Researcher: The target is the Colicin D immunity protein domain-containing protein from Companilactobacillus.

Target sequence: MGAINNKYRLLETNVLLDRFLTYREVFSEHFKTMKVIERGEALRYETYSRLADNYISNVHRFIKLCEDYIEKYHLENSQLTDKLNDYLMEVIDAISCLDTDHNVIDHSKLEKSKQKIHQKELEFMNAIGLLAN

Starting minibinder sequence: GPLTPEERLLKAMVEAANAVNLFFLGVAMKYFRYGVIDVDQKFDAVDKAYSELLERLEAAESEEEVERIAADIKAKFIARIGELYQEWLKRQQ

Modelled complex:
């Protein structure tokens, strides 16, 4: 019995979309947490370092989930993979808004990154949707 | 032309798999968004239910059996989510 081909393709596409939407919420919560830490009573250096580590860990976990799907359906040279890579590049780049050495957030960078991420989210969701057809 | 018995069974299996999986995803996403379950709990519950669903559906020999499997797996999933909810309530004190 080989790969799950067209028999369960819709189901697998819905699972991929759900995993993406789940991690979108995770990344969004990290951005909200950055602002909470800035306002709060916690030691920002220590907390920003932990937040950055957690963010990168979640990025790696999401990448692995997507790579498994892409490998299973042989999509390495597809528009889906192109849009995923674009999205991941913006998600990874966004962490640079944190300067853990100086305990600051670059707010202009953060808002710019959120806008770029949003654009790439829409493009990636569209690519996922085309696979459902 | 009309579907063969084998084609009807396959169609029922695929339709049940899709419908039941969407049920898992919708329920689990709601609990995740409200902070009741985390990412790992969400994916573990869905992955285990999905694996059991497909395994049992692939062994089904009738449309009636497909419907029984679908109902049973949905009930098991709700029970599992209920367990996670009770665990969450304990953490809230």
């Amino acid at each position: 019995m080989g790969a799950i081909n067209n028999k369960y393709r819709l189901l697998e596409t819905n699972v991929l979309l759900d995993r993406f939407l789940t991690y979108r919420e995770v990344f969004s919560e990290h951005f909200k947490t950055m602002k909470v830490i800035e306002r709060g009573e916690a030691l920002r250096y220590e907390t920003y370092s932990r937040l950055a580590d957690n963010y990168i860990s979640n990025v790696h976990r999401f990448i692995k989930l997507c790579e498994d799907y892409i490998e299973k359906y042989h999509l390495e040279n597809s528009q889906l993979t192109d849009k995923l890579n674009d999205y991941l590049m913006e998600v990874i780049d966004a962490i640079s808004c944190l300067d853990t050495d100086h305990n600051v957030i670059d707010h202009s960078k953060l808002e710019k990154s959120k806008q770029k991420i949003h654009q790439k989210e829409l493009e990636f969701m569209n690519a996922i949707g085309l696979l459902a057809n | 032309g009309p579907l063969t018995p084998e084609e009807r069974l396959l169609k029922a299996m695929v339709e049940a798999a899709n419908a039941v999986n969407l049920f898992f995803l919708g329920v689990a996403m709601k609990y995740f968004r409200y902070g009741v379950i985390d990412v790992d709990q969400k994916f573990d519950a869905v992955d285990k239910a999905y694996s059991e669903l497909l395994e049992r559906l692939e062994a089904a020999e009738s449309e009636e059996e497909v419907e029984r499997i679908a109902a049973d797996i949905k009930a098991k999933f709700i029970a599992r989510i209920g367990e996670l909810y009770q665990e969450w309530l304990k953490r809230q004190q």

Modeller: Every structure and binding outcome here is predicted, not measured.

Researcher: Binder F43, in helix 2, rests against target R19, T22, Y23 and L65. Would F43Q hurt the binder's grip?

Modeller: Yes, predicted binding is far weaker, and no reliable bound arrangement emerges. Glutamine is polar and flexible, so it probably cannot replace the broad nonpolar face of the ring.

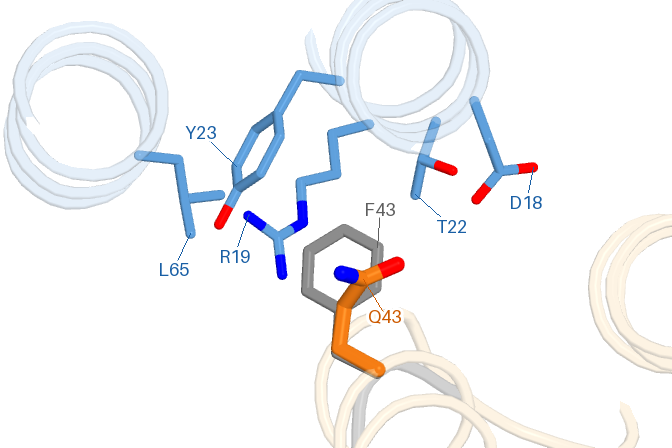
F43Q laid onto the earlier design's pose near target R19, T22, Y23 and L65, with the old side chain gray, the new one orange and target residues blue. Dashes in these pictures mark polar contacts in a single prediction; some don't hold up in repeat predictions, and the text doesn't count them.

Researcher: Binder K42, in helix 2, forms a salt bridge with target D18 and a hydrogen bond to target T22. After K42R, does the design bind more or less avidly?

Modeller: Far less avidly, the prediction says, and its position on the target is uncertain. Arginine keeps the charge, which suggests that the size and shape of lysine's compact tip matter too.

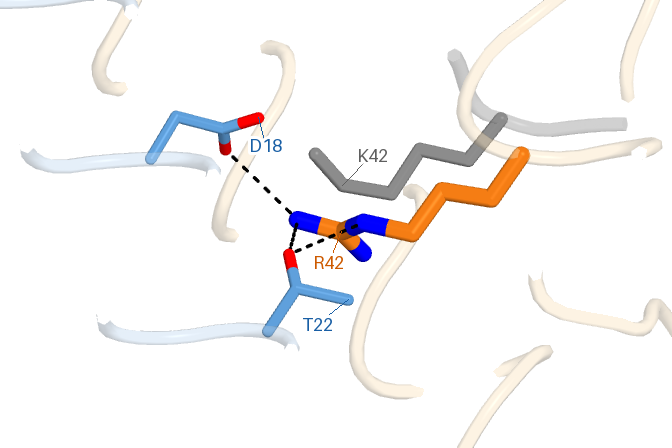
K42R beside target D18 and T22.

Researcher: Binder K11, in helix 1, has no lasting target contact. Would K11E bind better or worse than the running best?

Modeller: Worse, as modelled. The glutamate only grazes target K7, while binder A17 and L54 lose contact with target Y8, and binder Y50 loses its hydrogen bond to target E12. Reversing the charge may shift how this end of the binder sits.

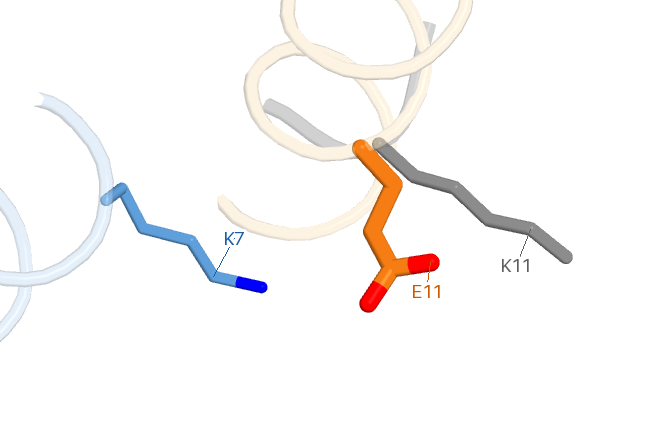
K11E near target K7, with the old binder laid onto the new pose.

Researcher: What does F43N do to affinity, replacing the ring that meets target R19, T22, Y23 and L65?

Modeller: It sharply reduces predicted affinity, leaving no trustworthy complex. Asparagine is shorter than glutamine and also polar, so it presumably leaves the same patch poorly covered.

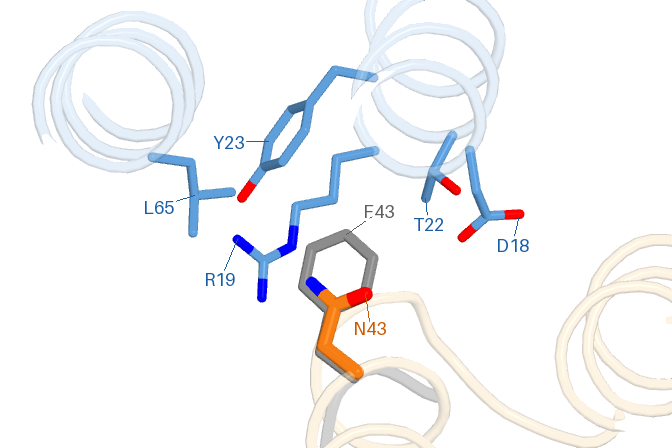
F43N laid onto the earlier design's pose near target R19, T22, Y23 and L65.

Researcher: I need a binder at least as good as the running best. Does V46E, at a helix 2 position with no regular target contact, clear that bar?

Modeller: Yes, it is predicted to surpass it, and V46E carries forward. The glutamate makes a salt bridge with target R19. That attraction apparently outweighs both its closeness to the negative target D18 and the loss of binder V14's contact with target K7.

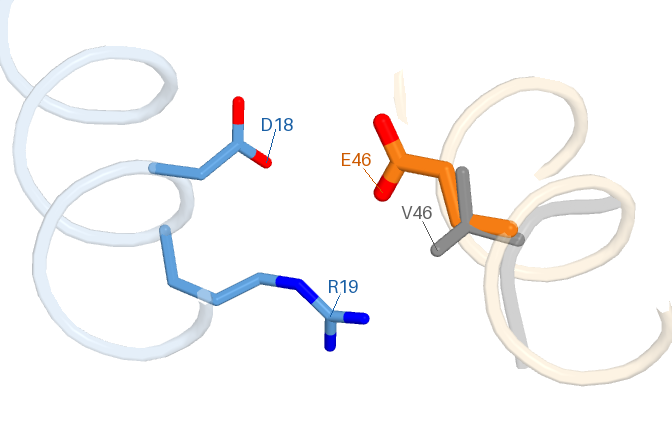
V46E beside target D18 and R19.

Researcher: Binder Y50, in helix 2, lies against target L11 and hydrogen-bonds to target E12. Would Y50R hurt the grip?

Modeller: No, it should improve it, so Y50R joins V46E in the running best. The arginine gives up the hydrogen bond but lies along target L11 and V15, and binder V14 regains target K7. The long side chain's packing may compensate for having the positive target R19 nearby.

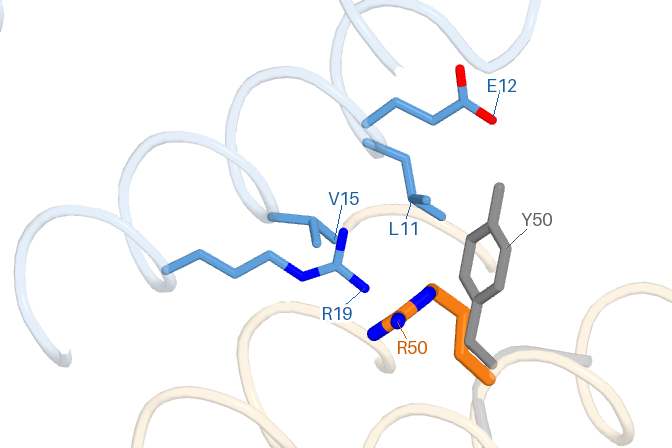
Y50R with target L11, E12, V15 and R19.

Researcher: In helix 1, binder L10 grazes target K7 and binder M13 leans on it. In helix 2, binder E58 salt-bridges that lysine, and both touches and hydrogen-bonds to target Y8. After L10E, M13R and E58A together, is binding more or less avid?

Modeller: More avid, by prediction, and all three enter the running best. Binder E10 now nestles against target K7 with a salt bridge, while binder R13 and A58 make no persistent contact. Pairing the lysine from helix 1 may suit it better, but no single substitution can take the credit.

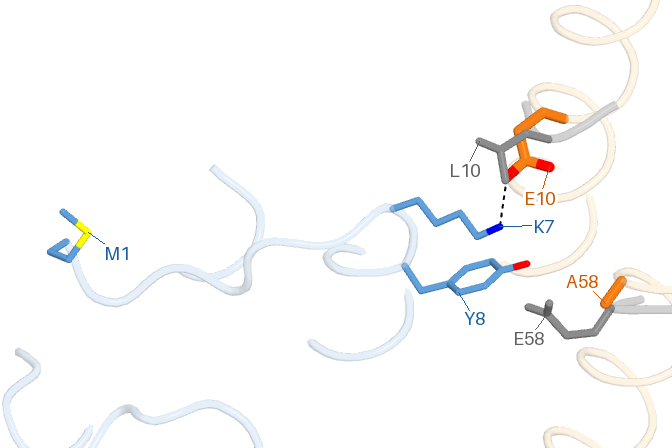
E58A and L10E near target M1, K7 and Y8.

Researcher: Binder V14, in helix 1, touches target K7, binder K42 holds target D18 and T22, and binder R50 covers target L11 and V15. Would V14F, K42F and R50Y together bind better or worse than the running best?

Modeller: Far worse in the prediction, with no dependable placement. Losing the lysine's polar contacts is a plausible cause, given K42R, but the added bulk at position 14 and the return to tyrosine may also contribute.

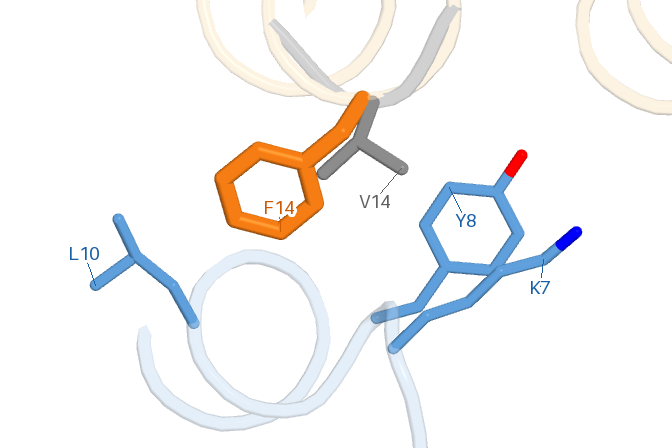
V14F laid onto the earlier design's pose near target K7, Y8 and L10.

Researcher: Binder F32, in helix 1, sits against target T22 and E25. What does F32R do to affinity?

Modeller: It leaves computed affinity about the same, so the phenylalanine stays. Arginine makes salt bridges with target E25 and E29, while binder D47 loses its bridge to target R19. The new charge pairs seem only to replace what is given up.

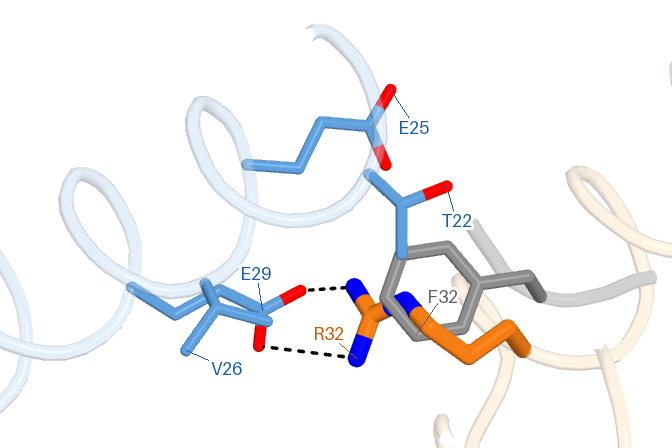
F32R with target T22, E25, V26 and E29.

Researcher: Binder L22, in helix 1, contacts target N14. Is L22F at least as good as the running best?

Modeller: Yes, it is expected to match it, though it is not carried forward. The ring only brushes target N14, so its extra nonpolar surface probably finds little to cover.

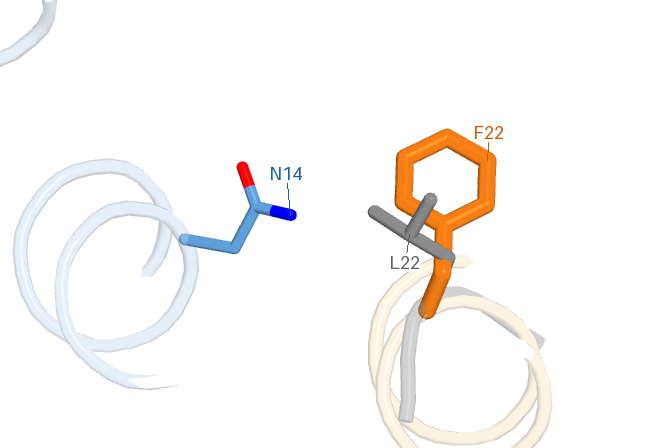
L22F beside target N14.

Researcher: Would F43W hurt the grip, enlarging the ring against target R19, T22, Y23 and L65?

Modeller: Yes, modelled binding weakens greatly. Tryptophan reaches the same residues, although binder K42 no longer packs against target T22. Those contacts hardly explain so large a drop; perhaps the bigger ring fits awkwardly and disturbs its neighbour.

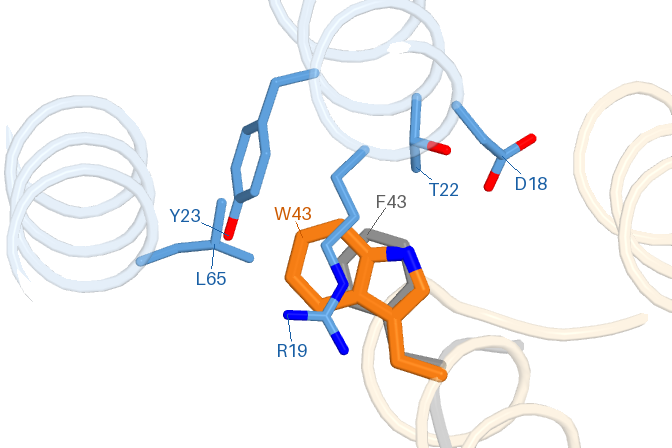
F43W with target D18, R19, T22, Y23 and L65.

Researcher: Binder Y34, in helix 1, has no consistent partner on the target. After Y34A, does the design bind more or less avidly?

Modeller: Apparently neither; predicted binding looks unchanged, and the running best stands. Alanine has no partner either, so this ring seems dispensable for the interface.

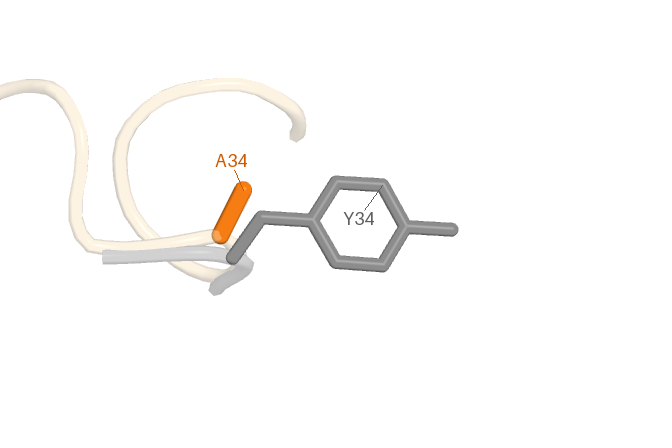
Y34A, with no target residue close enough to be drawn.

Researcher: Binder D47, in helix 2, forms a salt bridge with target R19. Would D47A bind better or worse than the running best?

Modeller: About the same, as computed, so the aspartate remains. Alanine loses the bridge, which evidently adds little. A charge pair can gain barely more than it costs to draw its partners away from water.

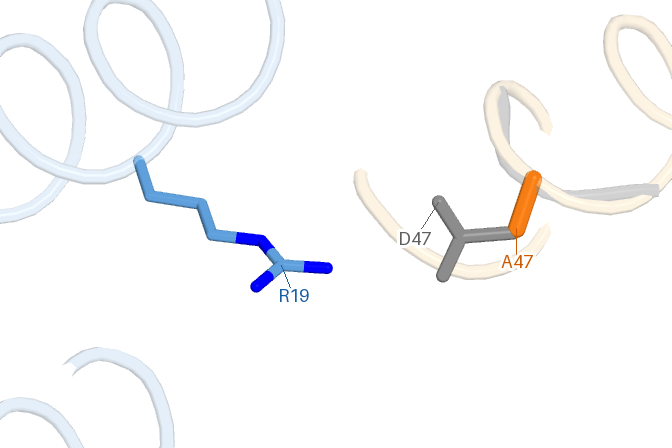
D47A beside target R19.

Researcher: In helix 1, binder L25 meets target N14 and D18, and binder M29 meets target L21 and T22. Binder D40, in helix 2, salt-bridges target R61. What do L25H, M29K and D40E together do to affinity?

Modeller: They reduce predicted affinity. Histidine touches target D18 and hydrogen-bonds to it, but the new lysine finds no stable contact and the glutamate scarcely reaches target R61. Binder N18 gains packing against target L11, while binder K42 loses its packing against target T22. Lost nonpolar contact and the broken bridge may outweigh the gains, though their effects cannot be separated.

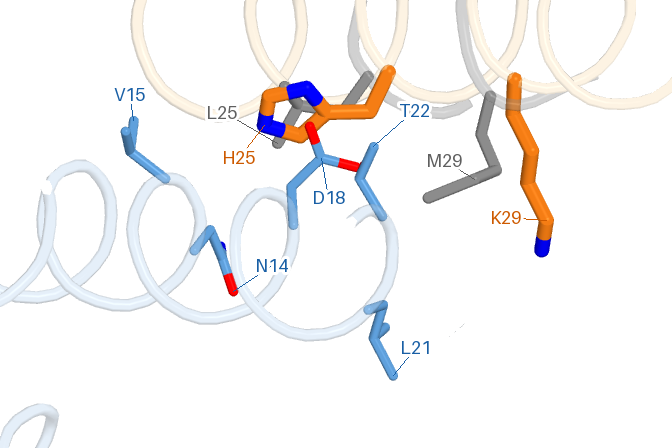
L25H and M29K with target N14, D18, L21 and T22.

Researcher: Binder N18, in helix 1, touches target L10 and hydrogen-bonds to the backbone of target L11. Does N18Y reach the standard of the running best?

Modeller: Yes, it matches it in the prediction, without replacing it. Tyrosine keeps the contact with target L10 but drops the hydrogen bond, and binder L22 comes away from target N14. The contacts do not show what offsets those losses.

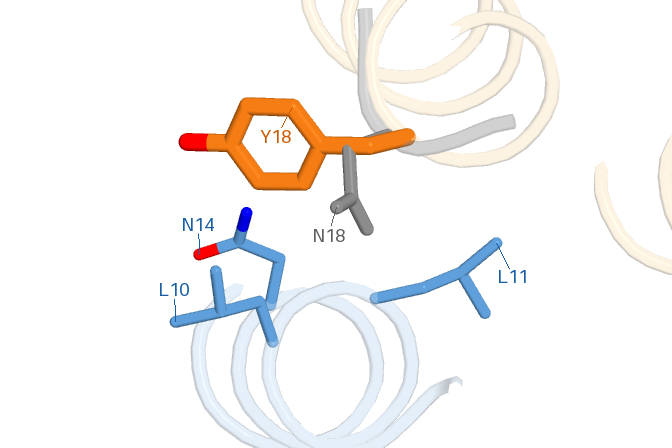
N18Y with target L10, L11 and N14.

Researcher: Binder N21, in helix 1, touches target L11, binder L25 meets target N14 and D18, and binder F43 covers target R19, T22, Y23 and L65. Would N21V, L25E and F43V together hurt the grip?

Modeller: Yes, they are expected to weaken binding. Binder V21 keeps target L11, but binder E25 presses a negative charge against target D18, and binder V43 only skims target R19. Contacts shift elsewhere: binder F32 and V39 gain target V26, binder N18 moves its packing from target L10 to L11, binder R50 loses target L11, and binder R33 loses a salt bridge with target E25. Repulsion and the missing ring are both plausible causes.

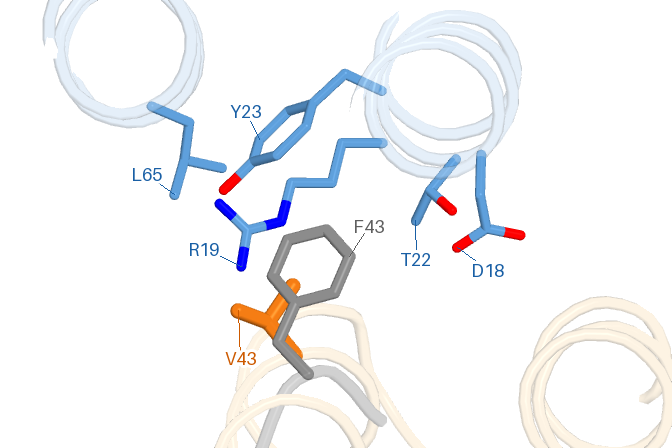
F43V with target R19, T22, Y23 and L65.

Researcher: Take F43Y, E46L and D47A together, changing the ring on that same patch, the glutamate near target D18 and the aspartate paired with target R19. Is binding more or less avid?

Modeller: Far less avid, as modelled, with no credible bound arrangement. D47A alone is tolerated, so suspicion falls on the added hydroxyl, the loss of binder E46, or the removal of both acids near target R19 at once.

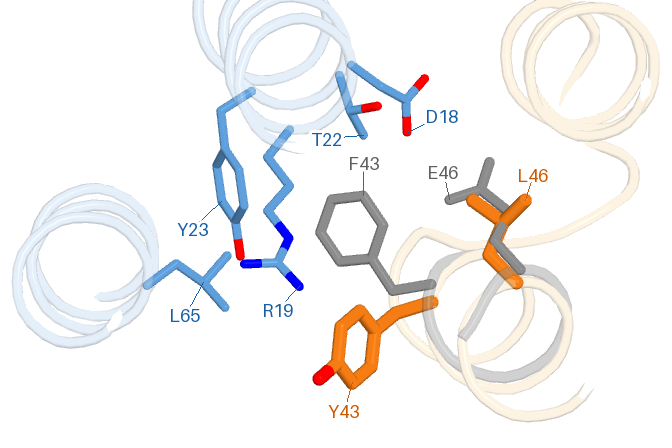
F43Y and E46L laid onto the earlier design's pose near target D18, R19, T22, Y23 and L65.

Researcher: Binder N18 contacts target L10 and L11, binder L25 target N14 and D18, and binder F43 the patch around target Y23. Would N18V, L25H and F43Y together bind better or worse than the running best?

Modeller: Far worse, by prediction. Valine touches target L10 and L11 without the backbone hydrogen bond, histidine hydrogen-bonds to target D18, and binder L54 gains target L11. Tyrosine keeps the ring's contacts and adds a hydrogen bond to the backbone of target R19. These contacts do not explain the drop. F43Y and L25H each appear in another weaker design, but neither is tested alone.

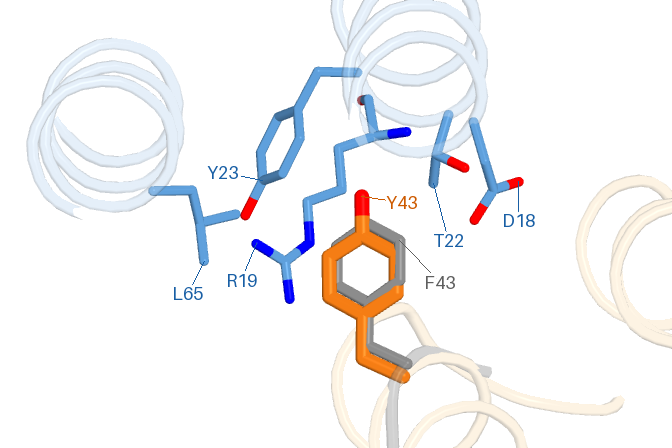
F43Y with target R19, T22, Y23 and L65.

Researcher: Which design is best overall?

Modeller: The one carrying L10E, M13R, V46E, Y50R and E58A. It is predicted to bind far better than the start, and its interface is modelled with confidence.

Final sequence: GPLTPEERLEKARVEAANAVNLFFLGVAMKYFRYGVIDVDQKFDAEDKARSELLERLAAAESEEEVERIAADIKAKFIARIGELYQEWLKRQQ

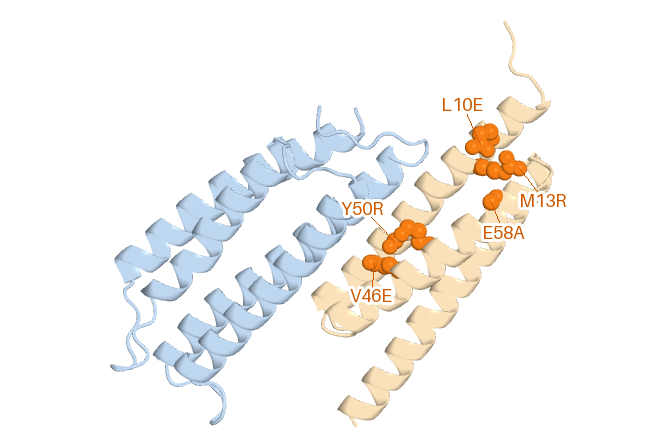
The whole final complex, with the target pale blue, the binder pale orange and the side chains that differ from the start as orange spheres.

Researcher: What does this target want from a binder?

Modeller: The predictions favor phenylalanine at binder position 43, against target R19, T22, Y23 and L65, and lysine at 42, against target D18 and T22. Every design changing either fares worse, even with substitutions as conservative as F43W or K42R.

Around that pair, they favor glutamate at binder position 46, near target R19, although its salt bridge does not persist in the final design, and arginine at 50, along target L11 and V15. Glutamate at binder position 10, paired with target K7, is favored in company with M13R and E58A. Combined substitutions also suggest, less firmly, keeping binder L25 and M29 nonpolar and binder D40 paired with target R61.

Binder positions 18, 22, 32, 34 and 47 each tolerate the single substitution tried, without gain. The predictions argue against glutamate at binder position 11, a polar amide or larger ring at 43, and assuming that an extra hydrogen bond or salt bridge means tighter binding.